Changing a minibinder against a Gp6-like head-tail connector protein

The starting design was a helical minibinder of 90 residues, modelled against a Gp6-like head-tail connector protein from Moraxellaceae. Every structure and every effect on binding described here was computed, not measured.

Target sequence: MSISLAEAKQHLRLQEDSGEEDAYIEMLIKTALRAVKDYIDRPFTDDVCKDDEDETKLAPPLRYAALLILGDLYENREAQQTMTLNINITCQNLMNPYRKWGV

Starting design: NNHNRRKLSEEEIEELAEEAADAVIENSNDPERLKREIREILGVSAKEAEEAANNALFLLNFVRNYTSDEEKIREKLVEFLADLIEVFQQ

Predicted starting complex, target first:
């Protein structure tokens, strides 16, 4: 269950033929997915986390949350504080239905 | 795929990930010192150490917004750093 490099580049609005940052973006994908996994406190293999129509994919809200975190990581220097605050709230709303609620 | 490259065992990866996680937590307010320590612990390039340090600090701060259980926070950092160590072996 992952985000492809091409999909990440599309979200970041990068040219598909540009390979200059591929290794870095792949690291950011792992960071973003880890952040989502840690927030919901569930393995992505739980049925609730899977797309209803394709068990090999994350449910769309979790996928979107990961893409938002990825965008924040990529753009982090000049808009970090304002964008991070807004994106974190939006990310929480996307992820909360999947969160394992326990203390 | 890379027969000539040496790979760390799962136990070795875990040990390095724990050391790196402790360094992240201990130096969360000193990013330049953290970058040096990550480089020394993981034996990676300065660029790889900078990227790992920046991403680990982001994850630390992100998780701390949603839990105050420091033992759980450390465990999550260890898991993340173990993943990065595997990537750096490629």
């Amino acid at each position: 269950m992952s985000i492809s490099l091409a999909e990440a580049k599309q979200h970041l609005r990068l040219q598909e033929d540009s390979g200059e940052e591929d290794a870095y973006i792949e690291m950011l994908i792992k960071t973003a997915l880890r952040a989502v996994k840690d927030y919901i406190d569930r393995p992505f293999t739980d049925d609730v986390c899977k797309d209803d129509e394709d068990e090999t994919k994350l449910a769309p809200p979790l996928r979107y949350a990961a893409l938002l975190i990825l965008g924040d990581l990529y753009e982090n220097r000049e808009a970090q504080q304002t964008m991070t605050l807004n994106i974190n709230i939006t990310c929480q709303n996307l992820m909360n239905p999947y969160r394992k609620w326990g203390v | 795929n890379n027969h000539n490259r040496r790979k760390l065992s799962e136990e070795e990866i875990e040990e390095l990930a724990e050391e790196a996680a402790d360094a992240v937590i201990e130096n969360s307010n000193d990013p330049e010192r953290l970058k040096r320590e990550i480089r020394e612990i993981l034996g990676v390039s300065a660029k790889e150490a900078e990227e790992a340090a920046n991403n680990a600090l982001f994850l630390l701060n992100f998780v701390r917004n949603y839990t105050s259980d420091e033992e759980k926070i450390r465990e999550k950092l260890v898991e993340f750093l173990a993943d990065l160590i595997e990537v750096f072996q490629q």

The binder lay on the target with its third and fourth helices. From the third, E51, N55, F58, L59, F62 and Y66 met a surface that included target Y24, M27, T31, A35, Y39, I69 and L73. From the fourth, F80, L84, V87 and F88 covered target M27, K30, T31 and R34, while E79 and D83 formed salt bridges with target R34, and K76 with target D38. Each step changed the binder and was compared with the current lead, the best design up to that point.

The first step, N55L+Y66W, was expected to strengthen the complex greatly. In the third helix, N55 had touched target M27 and hydrogen-bonded to T31. Leucine gave up that bond but kept both neighbours and reached target L28 and L73, a greasy pocket that plausibly suits a hydrocarbon better than an amide. W66 stayed on target Y39 and added Q92. Either change could have driven the gain, and the pair became the current lead.

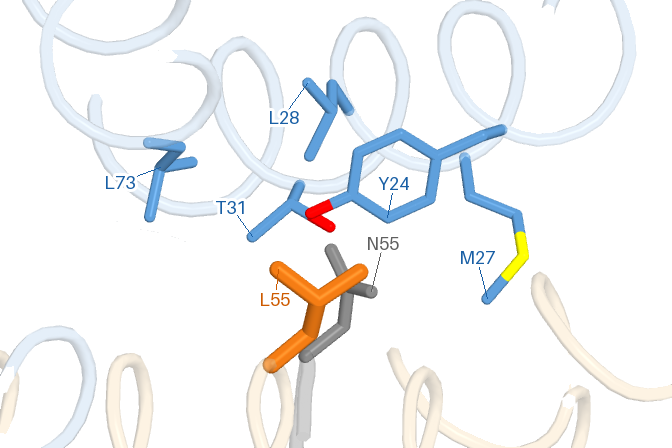
N55L beside target Y24, M27, L28, T31 and L73, with the old side chain in gray, the new one in orange and target residues in blue. Only one of the repeated predictions is pictured each time, with dashes for its possible hydrogen bonds; the text counts only contacts that most of the models share.

For N54L+L84V, the model gave impaired binding. N54, in the third helix, had hydrogen-bonded to the backbone of target R77 and rested on A79 and T82. Leucine cannot make that bond and touched Q80 instead, while binder N61 lost its own bond to the backbone of target M83. V84 still reached target M27. A looser hold on this stretch of the target may explain the result, and the lead stayed.

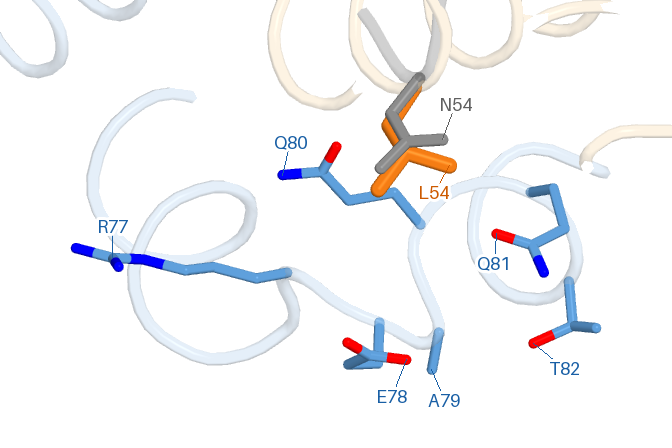
N54L with target residues R77 through T82.

One would have expected E51R+D83S to bind more weakly than the current lead. E51 had lain against target Y24 and M27, but arginine kept only Y24. In the fourth helix, S83 still touched target K30 but had no charge to pair with R34. Either loss could have mattered, and neither change was kept.

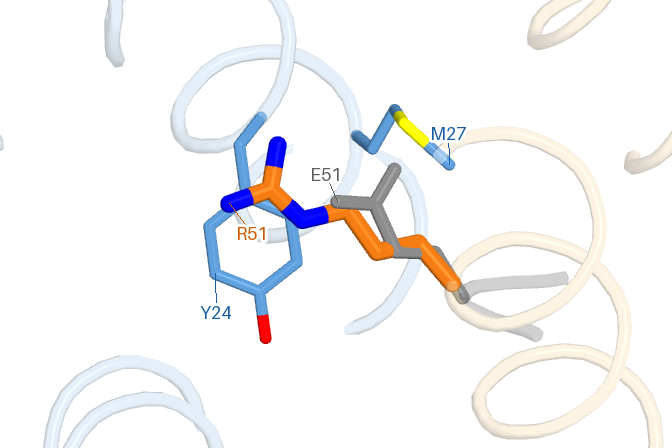
E51R next to target Y24 and M27.

D83N+L84V was predicted to weaken the complex severely. Asparagine is about the size of aspartate but neutral, so the salt bridge to target R34 disappeared, and N83 only grazed K30 and R34. The shorter V84 scarcely reached target M27. The fourth helix seemed to have loosened at both positions, and the pair was dropped.

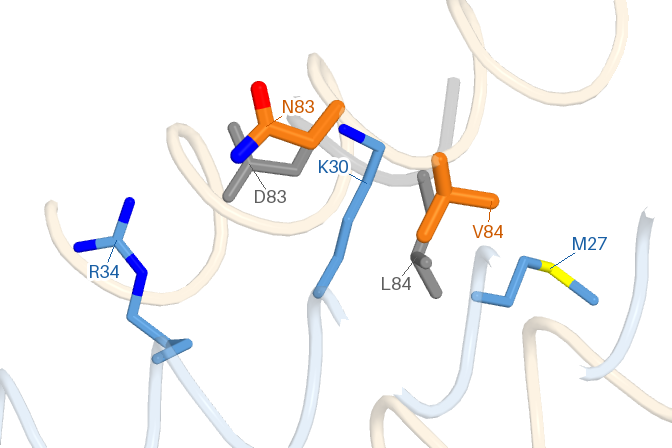
D83N+L84V facing target M27, K30 and R34.

Modelled binding for R33E+A53Y was essentially unaltered. Position 33, in the second helix, had no lasting contact with the target under either charge. Y53, in the third helix, reached target A79, which alanine had not, but the added contact brought no clear benefit. The lead was retained.

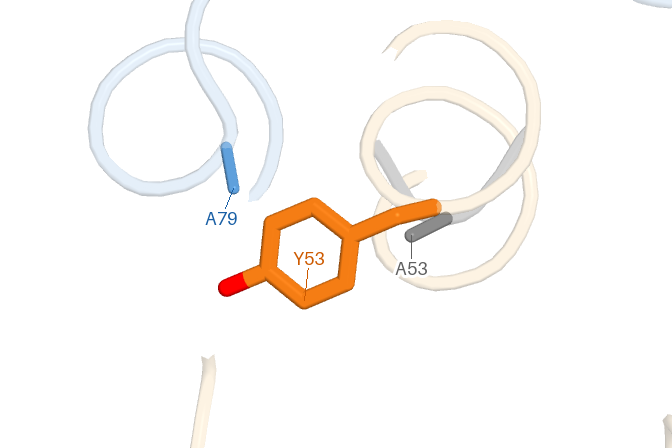
A53Y near target A79.

The N29L+F62Y variant was expected to bind about as tightly as the current lead. Loop position 29 stayed clear of the target. F62 had touched target A35, Y39 and I87, and tyrosine gave up Y39 while hydrogen-bonding to the backbone of A35. The gain and loss may have offset each other, and the changes were set aside.

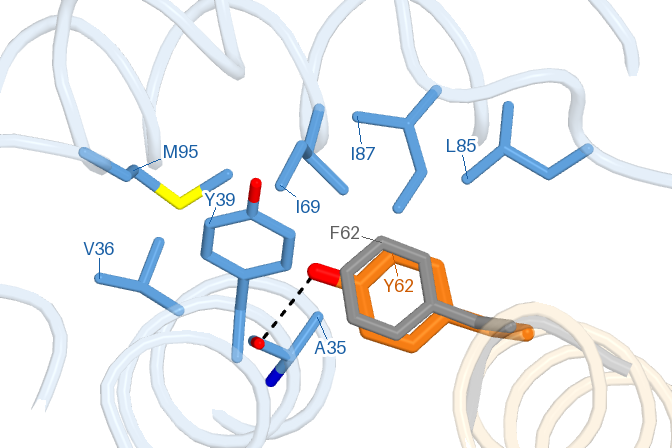
F62Y among target residues including A35, Y39 and I87.

With E51F+L57V, the complex was predicted to be much weaker. F51 touched target Y24 and M27, as glutamate had, but placed a bulky, uncharged ring near target R77. In the third helix, V57 met target Q81 where leucine had met M83, and binder N54 also shifted to Q81. These contacts did not clearly account for so large a loss. The lead stood.

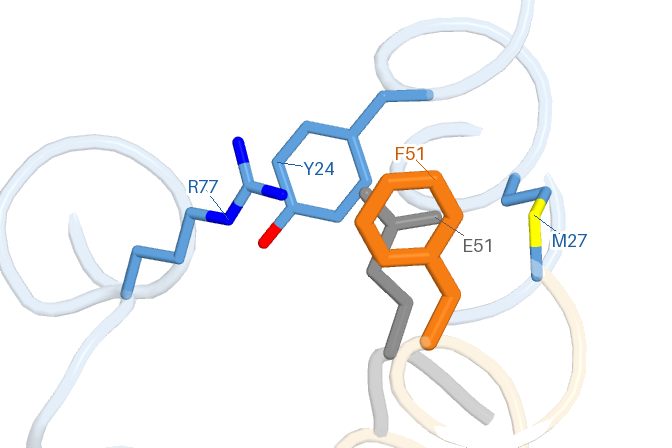
E51F with target Y24, M27 and R77.

The model indicated improved binding for F62M+F80Y. The flexible M62 kept target A35 and I87 while releasing Y39. Y80 preserved the phenylalanine's packing on target T31 and R34, and its hydroxyl added a hydrogen bond to T31, which had lost its partner at binder position 55. Satisfying that polar group is an attractive explanation, though the changes were not tested separately. Both entered the current lead.

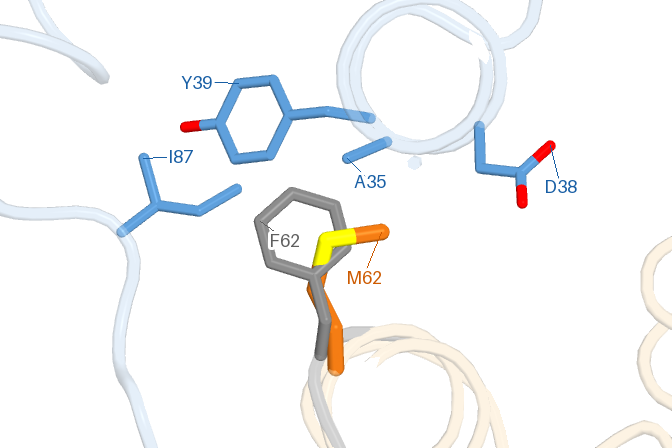
F62M with target A35, D38, Y39 and I87.

One would have expected E32H+K35Y to bind much as the current lead did. Both positions lay in the second helix, where neither E32 nor H32 held on to the target. K35 had brushed target Q81, and tyrosine brushed A79 instead. Such marginal contacts probably mattered little, and the pair was not adopted.

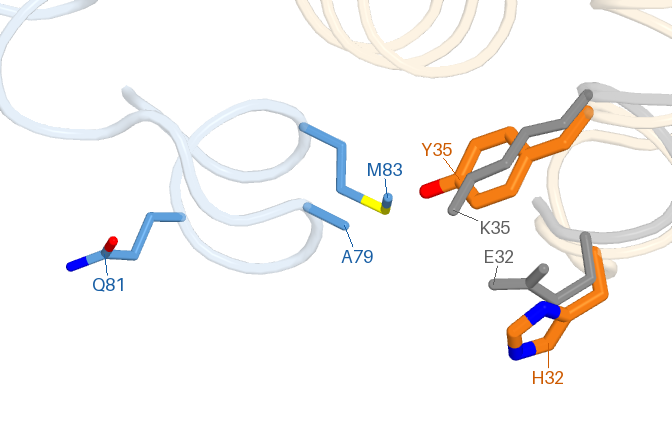
K35Y+E32H near target A79, Q81 and M83.

S28P+W66L was expected to strengthen the complex. In a binder loop, S28 had made no stable contact, and proline just grazed target M83, although it may also have stiffened the loop. W66 had by then been resting on target D38, whereas leucine settled on Y39. An aromatic ring is a more natural partner for leucine than a carboxylate is for tryptophan, which may have helped. This pair was carried into the current lead.

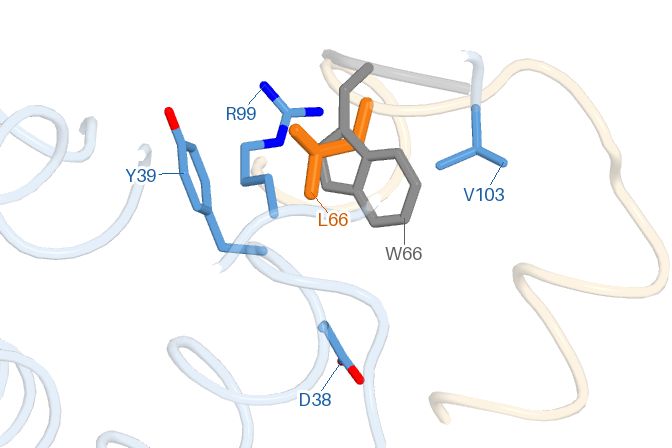
W66L with target D38, Y39, R99 and V103.

For N54H+L57W, the prediction was sharply impaired binding. H54 left target Q80 and Q81, hydrogen-bonded to Y24 and the R77 backbone, and lay along R77, E78, A79 and T82. W57 kept target M83 but lost Q81, as did binder P31. The larger rings may have displaced this part of the target, so the added contacts need not have meant a better fit. Both changes were discarded.

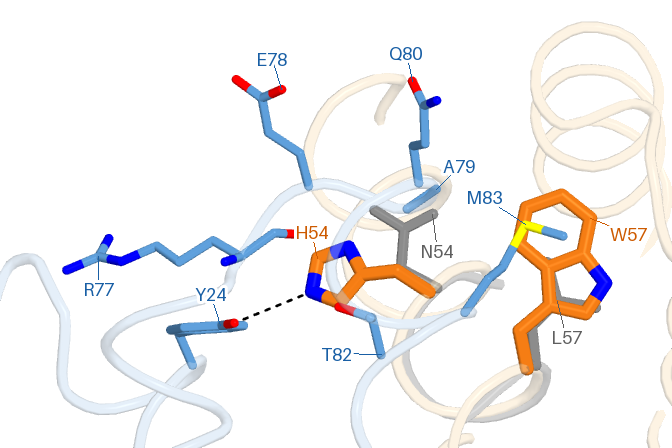
N54H+L57W with target Y24, R77, E78, A79, Q80, T82 and M83.

The F58L+L84F variant was expected to bind far more weakly than the current lead. F58 had sat among target T31, I69, L73 and L85 at the centre of the interface. Leucine lost all of them and turned to Q80, M83 and T84, probably leaving a hydrophobic hollow unfilled. F84 stayed on target M27, like the leucine before it. The lead was unchanged.

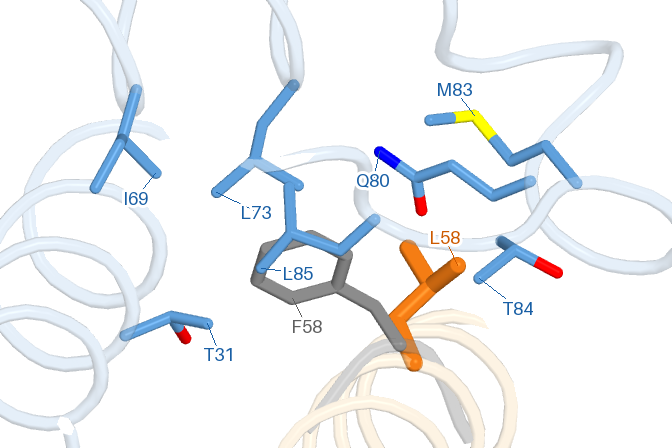
F58L with target T31, I69, L73, Q80, M83, T84 and L85.

P28Y+D83Y was predicted to weaken the complex greatly. Y28 skimmed target M83, just as proline had. Y83 retained target K30 but lost the salt bridge to R34. Like serine and asparagine before it, tyrosine removed the charge here in a losing design, which suggests that the acid mattered, although each came with another change. The pair was rejected.

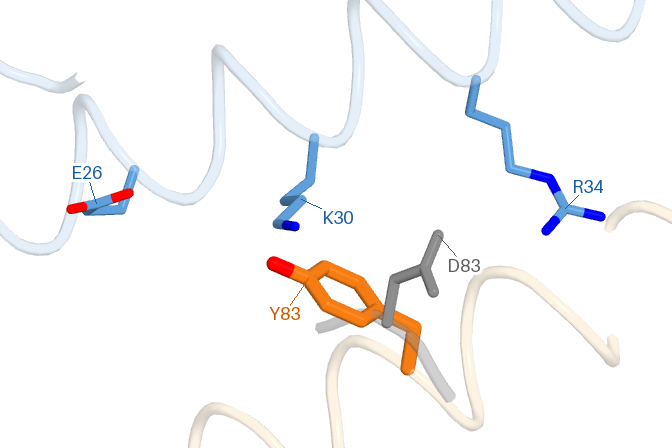
D83Y beside target E26, K30 and R34.

Modelling P31V+N54D left binding about the same. V31, in the second helix, touched target Q81 as proline had. D54 kept the asparagine's contacts with target Q80 and Q81 and added a hydrogen bond to Q81. A small polar side chain seemed to fit here with or without a charge, and the lead stayed as it was.

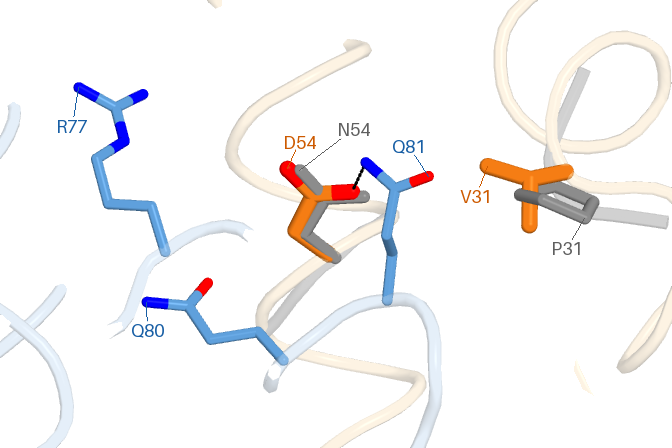
N54D+P31V with target R77, Q80 and Q81.

One would have expected E51H+L84I to bind about as tightly as the current lead. H51 kept target Y24 and M27 but lost the salt bridge that E51 now made with R77, so that bridge appeared dispensable. I84, the same size as leucine and similarly greasy, remained on target M27. Neither change was taken forward.

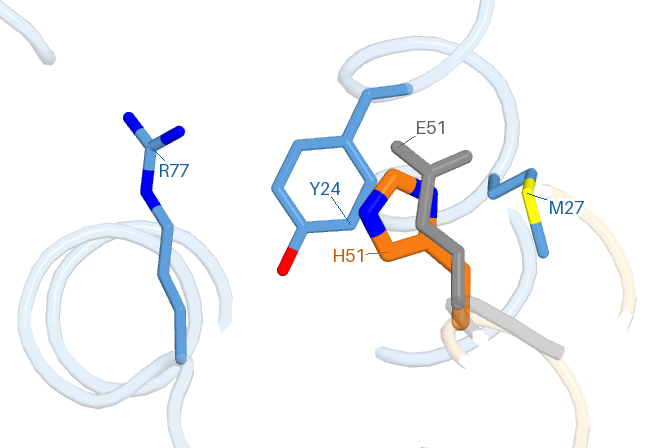
E51H with target Y24, M27 and R77.

L59Y+Y80K was expected to leave the complex much weaker. In the third helix, L59 had fitted against target T31, R34 and A35. Tyrosine, perhaps too large for that space, exchanged this packing for a hydrogen bond to D38. K80 kept the tyrosine's contacts, including the bond to target T31, but replaced a broad ring with a positive charge beside R34. Both changes were plausible liabilities, and the lead held.

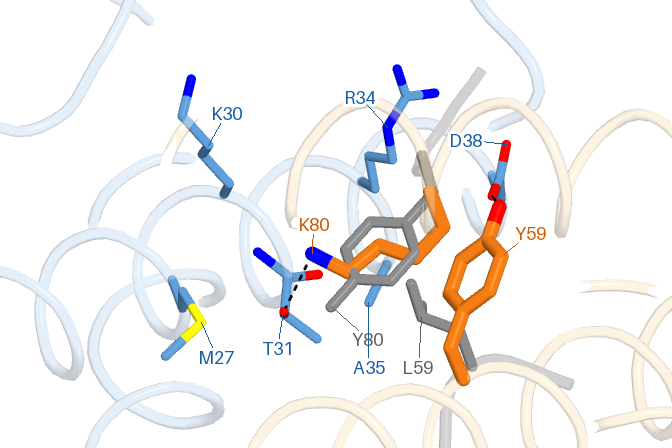
Y80K+L59Y with target M27, K30, T31, R34, A35 and D38.

For F58L+L84N, the model gave severely impaired binding. L58 touched target M83 and L85 but again lost T31, I69 and L73. The polar N84 hardly met target M27, where leucine had packed. The repeated loss of the same pocket pointed to the value of F58, though position 84 had changed both times. This pair was also left out.

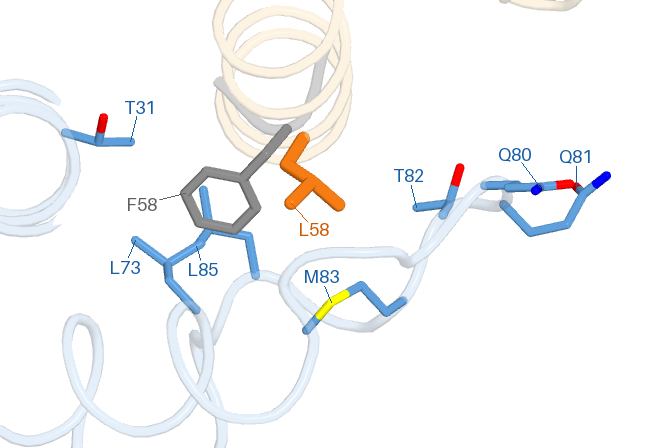
F58L with target T31, L73, Q80, Q81, T82, M83 and L85.

The best design overall was the lead produced by S28P+W66L. It differed from the start by S28P+N55L+F62M+Y66L+F80Y and was predicted to bind far better, with a confidently modelled interface.

Final design: NNHNRRKLSEEEIEELAEEAADAVIENPNDPERLKREIREILGVSAKEAEEAANLALFLLNMVRNLTSDEEKIREKLVEYLADLIEVFQQ

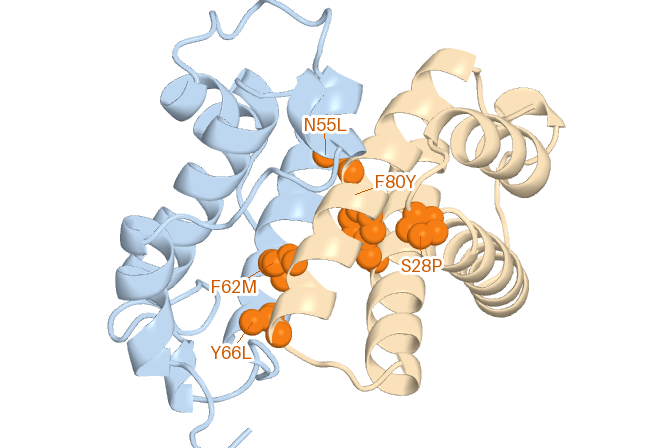
The final complex, with the target in pale blue, the binder in pale orange and the side chains that differ from the start as orange spheres.

Because the changes came in pairs, the lessons for single positions are inferences. The predictions favor a hydrophobic centre on the binder's third helix: leucine at 55 against target M27, L28, T31 and L73, phenylalanine at 58 reaching I69 and L73, and leucine at 59 against T31, R34 and A35. Further along, they favor methionine at 62 on target A35 and I87, and leucine at 66 on Y39. On the fourth helix, they favor tyrosine at 80 to pack and hydrogen-bond with target T31, aspartate at 83 to pair with R34, and leucine or isoleucine at 84 to cover M27. Near target Q80, Q81 and M83, they favor a small polar residue at binder 54 and leucine at 57, while 51 accepted glutamate or histidine.

The predictions argue against shrinking F58, removing the charge at 83, putting a short or polar residue at 84, placing lysine at 80, or crowding 54, 57 and 59 with rings. Changes at the fringe, at 29, 31 to 33, 35 and 53, made little difference to predicted binding.